# Recognizing an Asgard phosphoesterase with a helical minibinder

A binder for this site on an Asgard-group phosphoesterase must solve a mixed chemical problem. Aromatic and aliphatic side chains, which favor burial, lie among histidines and charged groups, which need polar partners when water is displaced. All structures and effects described here come from computational prediction, not from measurement.

Target sequence: MKIGIMSDTHDHLPAMQKIVEIFNQESVEQVIHCGDLVAPFVFRVLEKLKVKVTAIYGNNDGERLGLKGAFAKIGSIIDPPREITFGDKRIIMSHFFTDSLYEALATSRKYDIILFGHTHQLLNKKIGNVIVLNPGEGCGYLTGKCTCAILDTDKMVAEIREVKP

Starting binder, 86 residues: QEAEIAEILAEAEADGDAGAMFILRKYQNYRDIREELRRELEDPDSADDPEARAIARRDYRIARRMMDYEYRRLLRYRAYRRRLRQ

Backbone model:
């Protein structure tokens, strides 16, 4: 079973379109967005996803009611932190986790997957059996690379994918 | 305004100023979205779907506001950077 994961897309619609294409091509069963979308017009792209989108607000998501309304058609968006279950996997997501915080969460034995964003920097590591993942920035504005992740929950492996918008 | 943006872009690239480049790329993105929506709204066929037209008008106003916000943020950022060089 596969999850598509993206973050910090900052209204970069061409990059988001490429990410949507990857998630649909990979037949992901759920899509997760870790915040900083930003405007409701991202729905023009996100509505093309074949599955529901589970999202949280980031620090730049100021059009909160517009985003909530748009997400009602394709999933949901709430304030972080957000906990979800996918199969037998327990997931916690926030827009940002400090190193000490995600290390504490990883050793708590309460979660299998820890997801965040904000820094625009890729992170893909395991602490014990727990995946700690930042998919990088979808927008590519800080790093020059537009990225997302595909997480295989059967294998417990995340792959970073770069798109060229 | 566009001449000013081009000048700021050249300076930011020469200086390797990632903060300025981040703001500039957001500005350019919102300008592109605004233009796409302007063309959509000017298409005579857009009148055939009033709900889609209303959404496009809303989205056009948002893109314009975000473009203006990023422009003002860019100017404030550059003023701050110039003071640090003093």
């Amino acid at each position: 079973m596969k999850i598509g994961i993206m973050s910090d897309t900052h209204d970069h619609l061409p990059a988001m379109q490429k990410i949507v294409e990857i998630f649909n091509q990979e037949s992901v069963e759920q899509v997760i967005h870790c915040g900083d979308l930003v405007a409701p017009f991202v729905f023009r792209v996100l509505e093309k996803l074949k599955v529901k989108v589970t999202a949280i607000y980031g620090n730049n998501d100021g059009e909160r009611l517009g985003l909530k309304g748009a997400f009602a058609k394709i999933g949901s968006i709430i304030d972080p932190p957000r906990e979800i279950t996918f199969g037998d996997k327990r997931i916690i997501m926030s827009h940002f986790f400090t190193d000490s915080l995600y290390e504490a969460l990883a050793t708590s034995r309460k979660y299998d997957i820890i997801l965040f964003g904000h820094t625009h920097q890729l992170l893909n590591k395991k602490i014990g059996n727990v995946i700690v993942l930042n998919p990088g920035e979808g927008c590519g504005y800080l790093t020059g690379k537009c990225t997302c992740a595909i997480l295989d929950t059967d294998k417990m492996v995340a792959e970073i994918r770069e798109v060229k918008p | 305004q566009e001449a000013e943006i081009a000048e700021i872009l050249a300076e930011a690239e020469a200086d390797g100023d990632a903060g300025a480049m981040f703001i500039l790329r957001k500005y350019q993105n919102y300008r592109d979205i605004r233009e796409e929506l302007r063309r959509e709204l000017e298409d005579p066929d857009s009148a055939d779907d009033p709900e889609a037209r209303a959404i496009a008008r809303r989205d056009y106003r948002i893109a314009r506001r975000m473009m203006d916000y990023e422009y003002r943020r860019l100017l404030r950022y550059r003023a701050y950077r110039r003071r640090l060089r003093q």

The binder's helix 2 supplies most of the initial contacts. Its Phe22, Arg25 and Lys26 gather around target Tyr141, while its Asn29 and Tyr30 hydrogen-bond to target Asp11. Binder Ile33 and, from helix 3, Asp59 and Ile62 rest against target Phe41. Binder Glu40 and Asp59 pair with target Arg44.

Each round mutates the reference, the best design so far. Mutations are carried forward only when their variant becomes the new reference.

## Round 1

As a result of R25Y/I33R/E40H/D59P, much predicted affinity is lost. The variant cannot be placed reliably, so explanations rest on the old contacts. Both acidic partners of target Arg44 disappear, and a charge replaces the isoleucine against target Leu13 and Phe41. Proline may also disrupt the binder's helix 3.

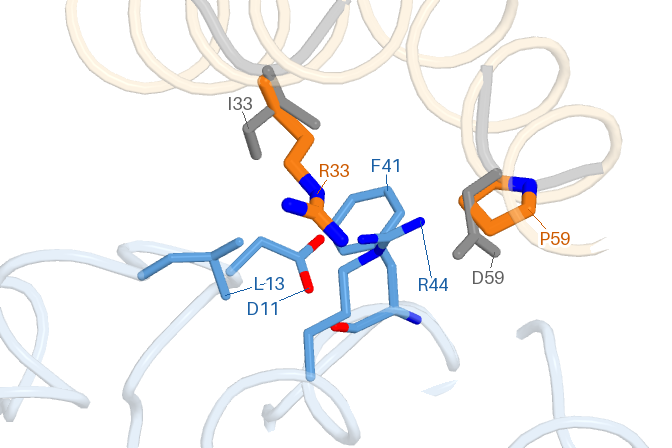
I33R and D59P, overlaid on the earlier pose near target Asp11, Leu13, Phe41 and Arg44, with old side chains gray, new ones orange and target residues blue. Throughout, dashed lines are the polar contacts of just the one model drawn; the text counts only contacts that most of the models share.

## Round 2

Should the binder carry F22Q/Y30F/E40A/D59N, its affinity is expected to fall steeply. Again no trustworthy complex emerges. Binder position 22 gives up the ring that lay against target His120, Tyr141 and Leu142, and position 30 loses its hydroxyl. Neither alanine nor asparagine can form a salt bridge with target Arg44.

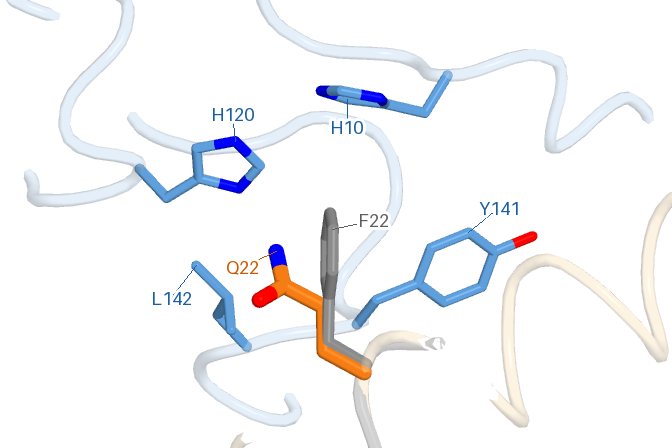
F22Q, overlaid on the earlier pose near target His10, His120, Tyr141 and Leu142.

## Round 3

The outcome of R25K/N29E/L37F/D59N for target engagement is a large predicted loss. Binder Lys25 still touches target Tyr141, without arginine's backbone hydrogen bond. Binder Glu29 meets target His12 and abandons the Asp11 backbone, plausibly because a carboxylate cannot donate a hydrogen bond as an amide can. Binder Asn59 keeps target Phe41 but loses the salt bridge to Arg44. Binder Phe37 reaches both of those residues, though the combined result hides its worth.

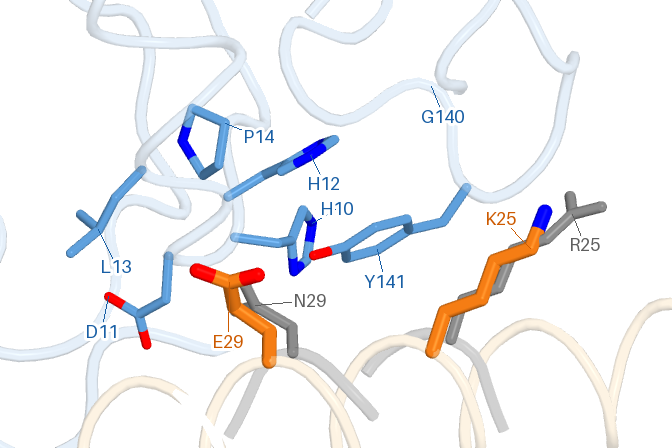
N29E and R25K beside target Asp11, His12 and Tyr141.

## Round 4

With R25I/N29H/I33L/I55T, the binder is predicted to underperform the reference by far, and its placement is uncertain. The residues that hydrogen-bonded to the target backbone at Tyr141 and Asp11 are both replaced, and the side chain against target Leu13 and Phe41 changes shape. Binder Ile55 had no lasting contact to lose.

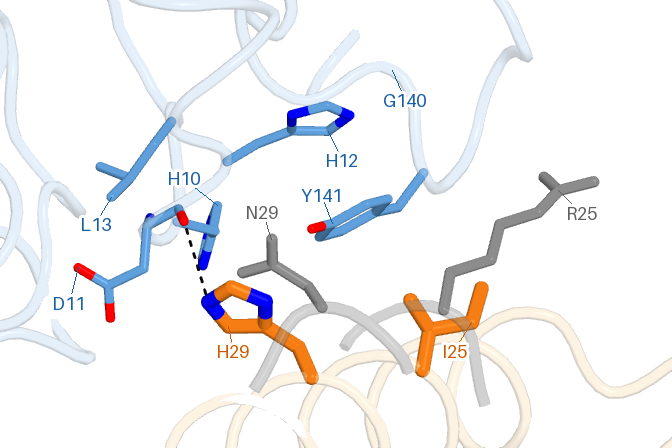
N29H and R25I near target Asp11, His12 and Tyr141.

## Round 5

Engineered into the reference, R25A/E40I/R58F/A63V greatly loosens modelled binding. Binder Ala25 still touches target Tyr141 but makes no hydrogen bond, and Asn29 now meets that tyrosine too. Binder Ile40 forfeits the salt bridge to target Arg44, and Asp59 slips off target Phe41. Binder Phe58 and Val63 find no steady partner, so the added hydrophobic surface seems to buy nothing.

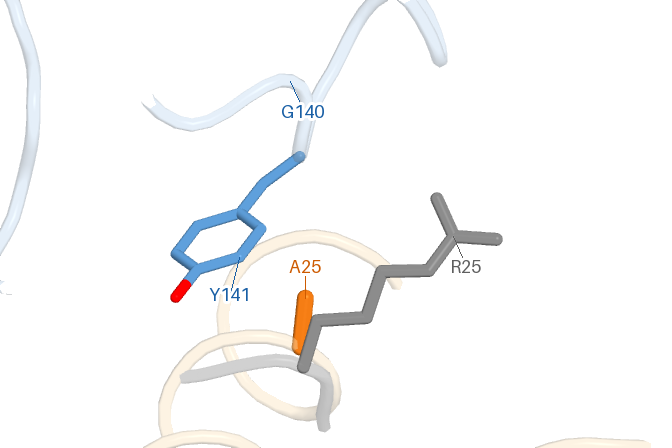
R25A beside target Gly140 and Tyr141.

## Round 6

In simulations, the N29H/Y30K/R58L/D59E variant binds far less favorably than the reference and finds no dependable orientation. Both residues that hydrogen-bonded to target Asp11 are replaced. Lysine could complement that acid, but lacks the flat ring that binder Tyr30 laid against target Phe41. The effects of the helix 3 mutations cannot be separated out.

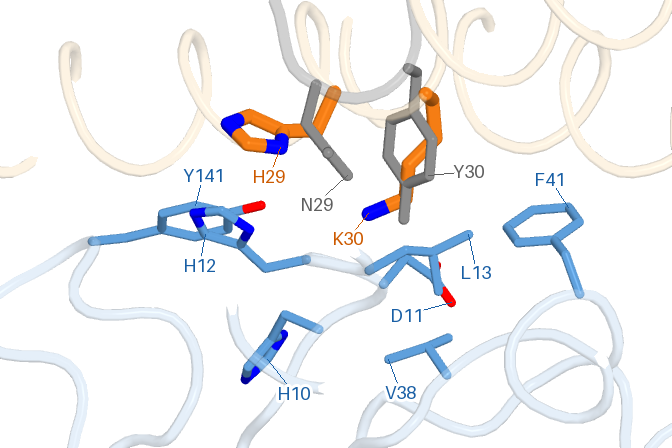
N29H and Y30K near target Asp11, Val38 and Phe41.

## Round 7

As a result of F22S/Y30F/A63V, predicted affinity is lost. Binder Ser22 hydrogen-bonds to the backbone of target Tyr141 but surrenders the broad aromatic contact, and Arg25 loses its own bond to that backbone. Binder Phe30 stays against target Asp11 and Phe41, minus the hydrogen bond.

Binder Val63 and Met66 now reach target Phe41, and binder Glu36 replaces Asp59 as a partner of target Arg44. These gains apparently fall short of the losses.

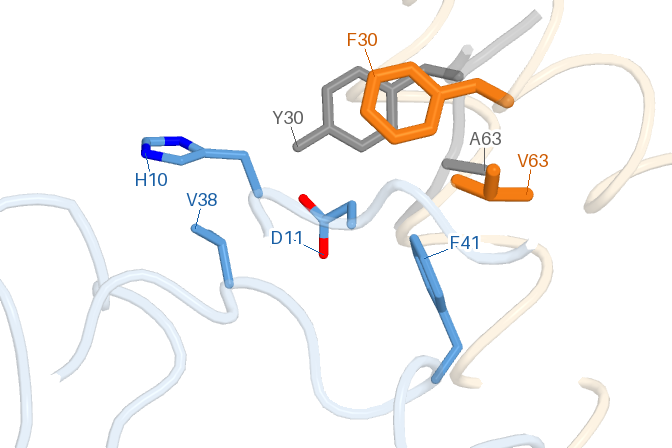
Y30F and A63V near target Asp11 and Phe41.

## Round 8

Should the binder carry R25H/D48G/I55R/D59E, its affinity is expected to rise, and this variant becomes the reference. Binder His25 lies against target Tyr141 without the backbone hydrogen bond, so that bond appears dispensable. The longer binder Glu59 keeps the salt bridge and rests against both Phe41 and Arg44 of the target. Binder Ala63 also settles against Phe41.

Binder Arg55 pairs with target Glu47, although it brings a like charge near Arg44. Binder Gly48, in a loop, has no steady target contact. No single mutation can claim the gain.

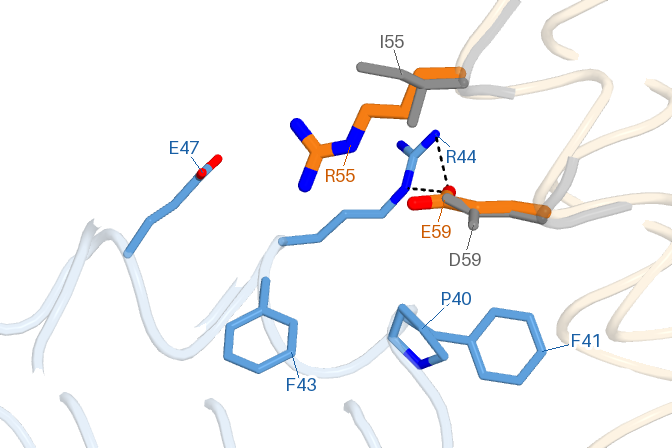
D59E and I55R near target Phe41, Arg44 and Glu47.

## Round 9

The outcome of K26M/I33D/L37R/E59Q is a large predicted loss, with no reliably modelled complex. Binder Asp33 puts a carboxylate where isoleucine covered target Leu13 and Phe41, probably at a high cost in shedding water. Near target Arg44, the binder gains a positive charge at 37 and loses a negative one at 59. Met26 removes the binder's amine near target Tyr141.

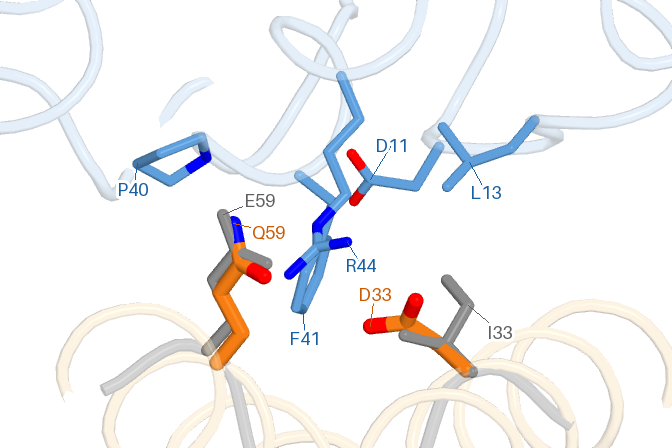
E59Q and I33D, overlaid on the earlier pose near target Leu13, Phe41 and Arg44.

## Round 10

With L37F/E59D/M66L, the binder is predicted to outperform the reference, and takes its place. Binder Leu37 only grazed target Arg44, whereas Phe37 lies against both Phe41 and Arg44. An aromatic ring suits neighbors that offer another ring and a flat cation.

Binder Asp59 retains the salt bridge, Leu66 brushes target Asp11 and Ala39, and Ala63 eases away from target Phe41. Phe37 is the likeliest contributor, but it is not isolated, and it also appeared in the losing variant of round 3.

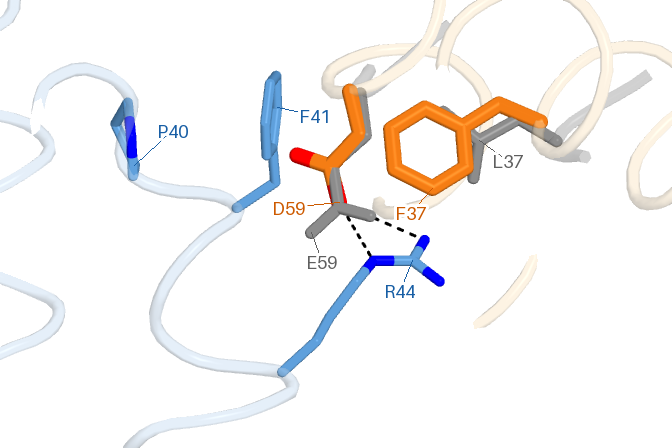
E59D and L37F beside target Pro40, Phe41 and Arg44.

## Round 11

Engineered into the reference, A18K/E40R/R65A sharply loosens predicted binding. Binder Arg40 turns a salt bridge with target Arg44 into an encounter between like charges. Binder Ala65 gives up the pairing that Arg65 makes with target Glu63. Binder Lys18, like the alanine before it, only skims target Leu142, which points to the two lost ion pairs.

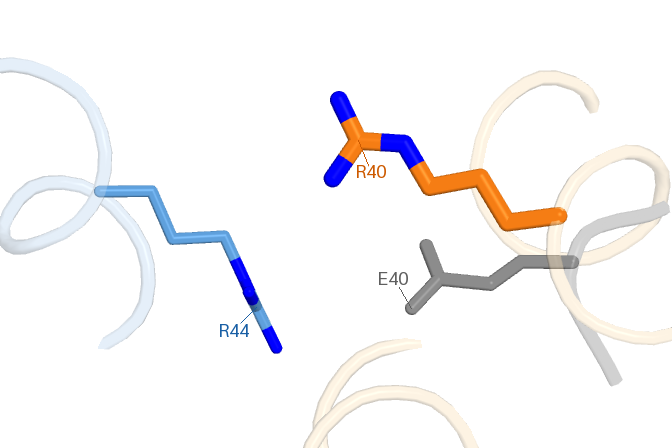
E40R beside target Arg44.

## Round 12

In simulations, the F37V/A63I/R65V variant binds much less favorably than the reference. Binder Val37 seems too short to replace the ring, missing target Phe41 and scarcely reaching Arg44. Binder Val65 cannot pair with target Glu63, and Asn29 loses touch with target Tyr141. Binder Ile63 gains contact with Phe41, evidently without making up the difference.

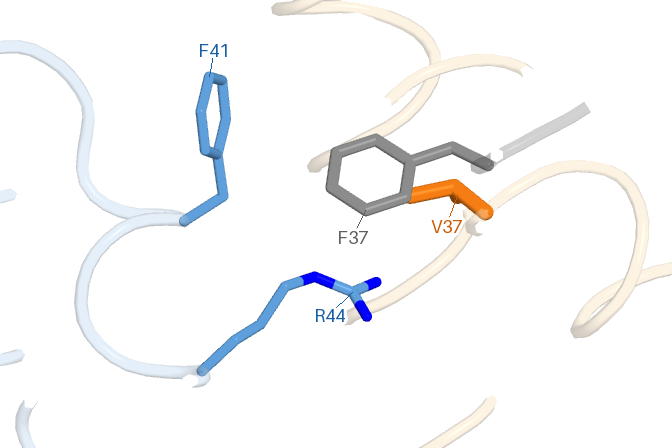
F37V beside target Phe41 and Arg44.

## Round 13

As a result of F22V/N29V/E40Y, predicted affinity drops steeply. Binder Val22 keeps target Tyr141 and Leu142 but misses His10 and His120, both touched by the reference's phenylalanine. Binder Val29 cannot hydrogen-bond through its side chain to the backbone of target Asp11. Binder Tyr40 and Asp59 make no salt bridge to target Arg44, which pairs with binder Glu36 instead.

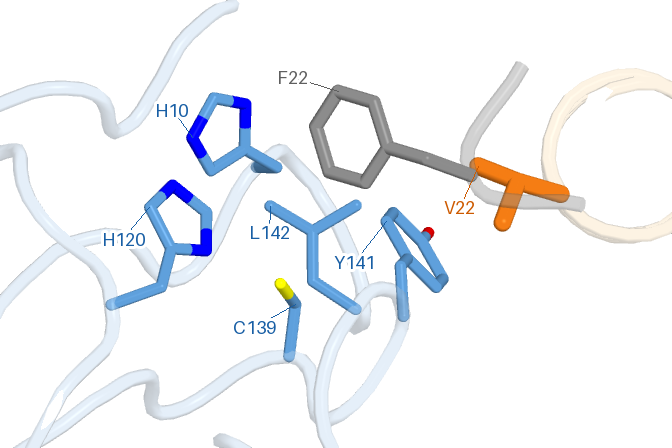
F22V among target His10, His120, Tyr141 and Leu142.

## Round 14

Should the binder carry H25F/Y30I/F37Y/R65L, its affinity is expected to fall far. Binder Phe25 and Tyr37 preserve their predecessors' contacts, so suspicion falls elsewhere. Binder Ile30 loses the hydrogen bond to target Asp11 and the contact with Phe41. Binder Leu65 loses the salt bridge to target Glu63, and Asn29 again leaves target Tyr141.

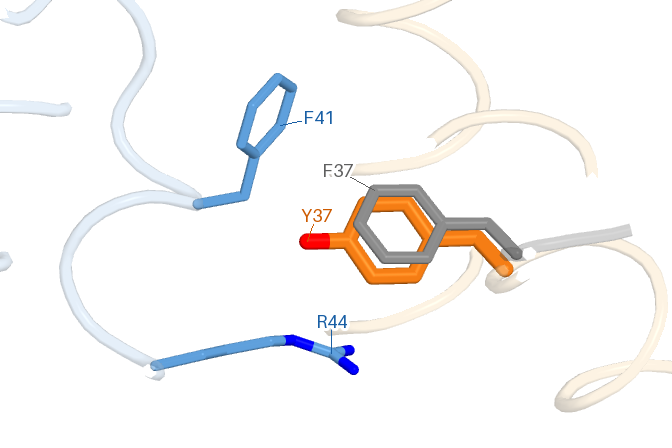
F37Y beside target Phe41 and Arg44.

## Round 15

The outcome of K26R/Y30M/F37H is a large predicted loss. Binder Arg26 gains a salt bridge to target Asp11 and hydrogen-bonds to the backbone of His10. Binder Met30 still touches target Asp11 and Phe41 but makes no hydrogen bond, while His37 loses Phe41 and only grazes Arg44.

The binder's Glu40 and Asp59 both release target Arg44, Glu36 steps in, and Asn29 leaves target Tyr141. The new ion pairs seem a poor exchange for this wider rearrangement.

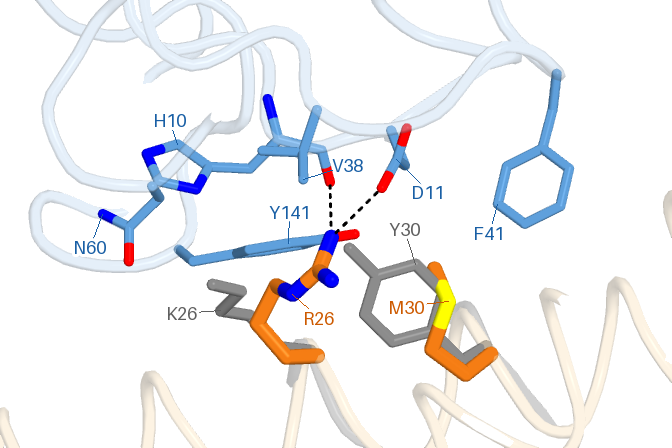
K26R and Y30M near target His10, Asp11 and Phe41.

## What the target asks of a binder

The best design is that of round 10, which differs from the start by R25H/L37F/D48G/I55R/M66L. Its interface is modelled with confidence, and it is predicted to bind better than the starting design.

Final binder: QEAEIAEILAEAEADGDAGAMFILHKYQNYRDIREEFRRELEDPDSAGDPEARARARRDYRIARRLMDYEYRRLLRYRAYRRRLRQ

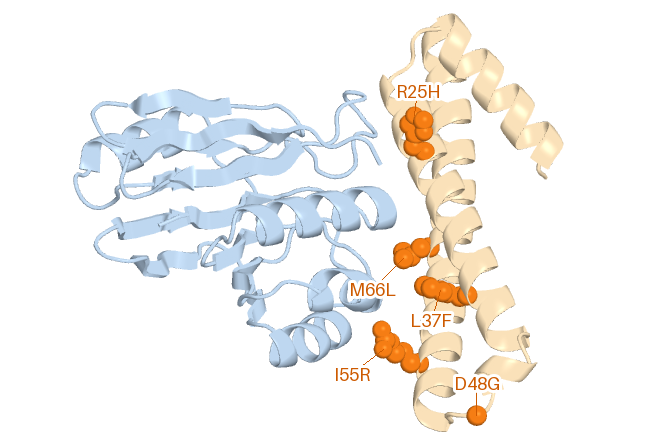
The final complex, with the target pale blue, the binder pale orange and side chains that differ from the start shown as orange spheres.

Every round combines mutations, so preferences at single positions remain inferences. The predictions favor broad nonpolar contact around the target's two exposed aromatic rings. At target Tyr141, binder Phe22 also spans His10, His120 and Leu142, with support from binder His25 and Lys26. At target Phe41, the binder uses a ring at 37 and isoleucines at 33 and 62.

The favored polar groups are equally specific. Binder Asn29 offers an amide to the backbone of target Asp11, and Tyr30 supplies both a hydroxyl for Asp11 and a ring for Phe41. Target Arg44 calls for acids at binder positions 40 and 59, with either aspartate or glutamate serving at 59. Target Glu63 calls for the positive charge of binder Arg65.

The predictions disfavor shrinking the rings at binder positions 22, 30 and 37, placing a charge at 33, and neutralizing or reversing the charges at 40, 59 and 65. A new contact elsewhere seldom appears to repay the loss of these well-matched ones.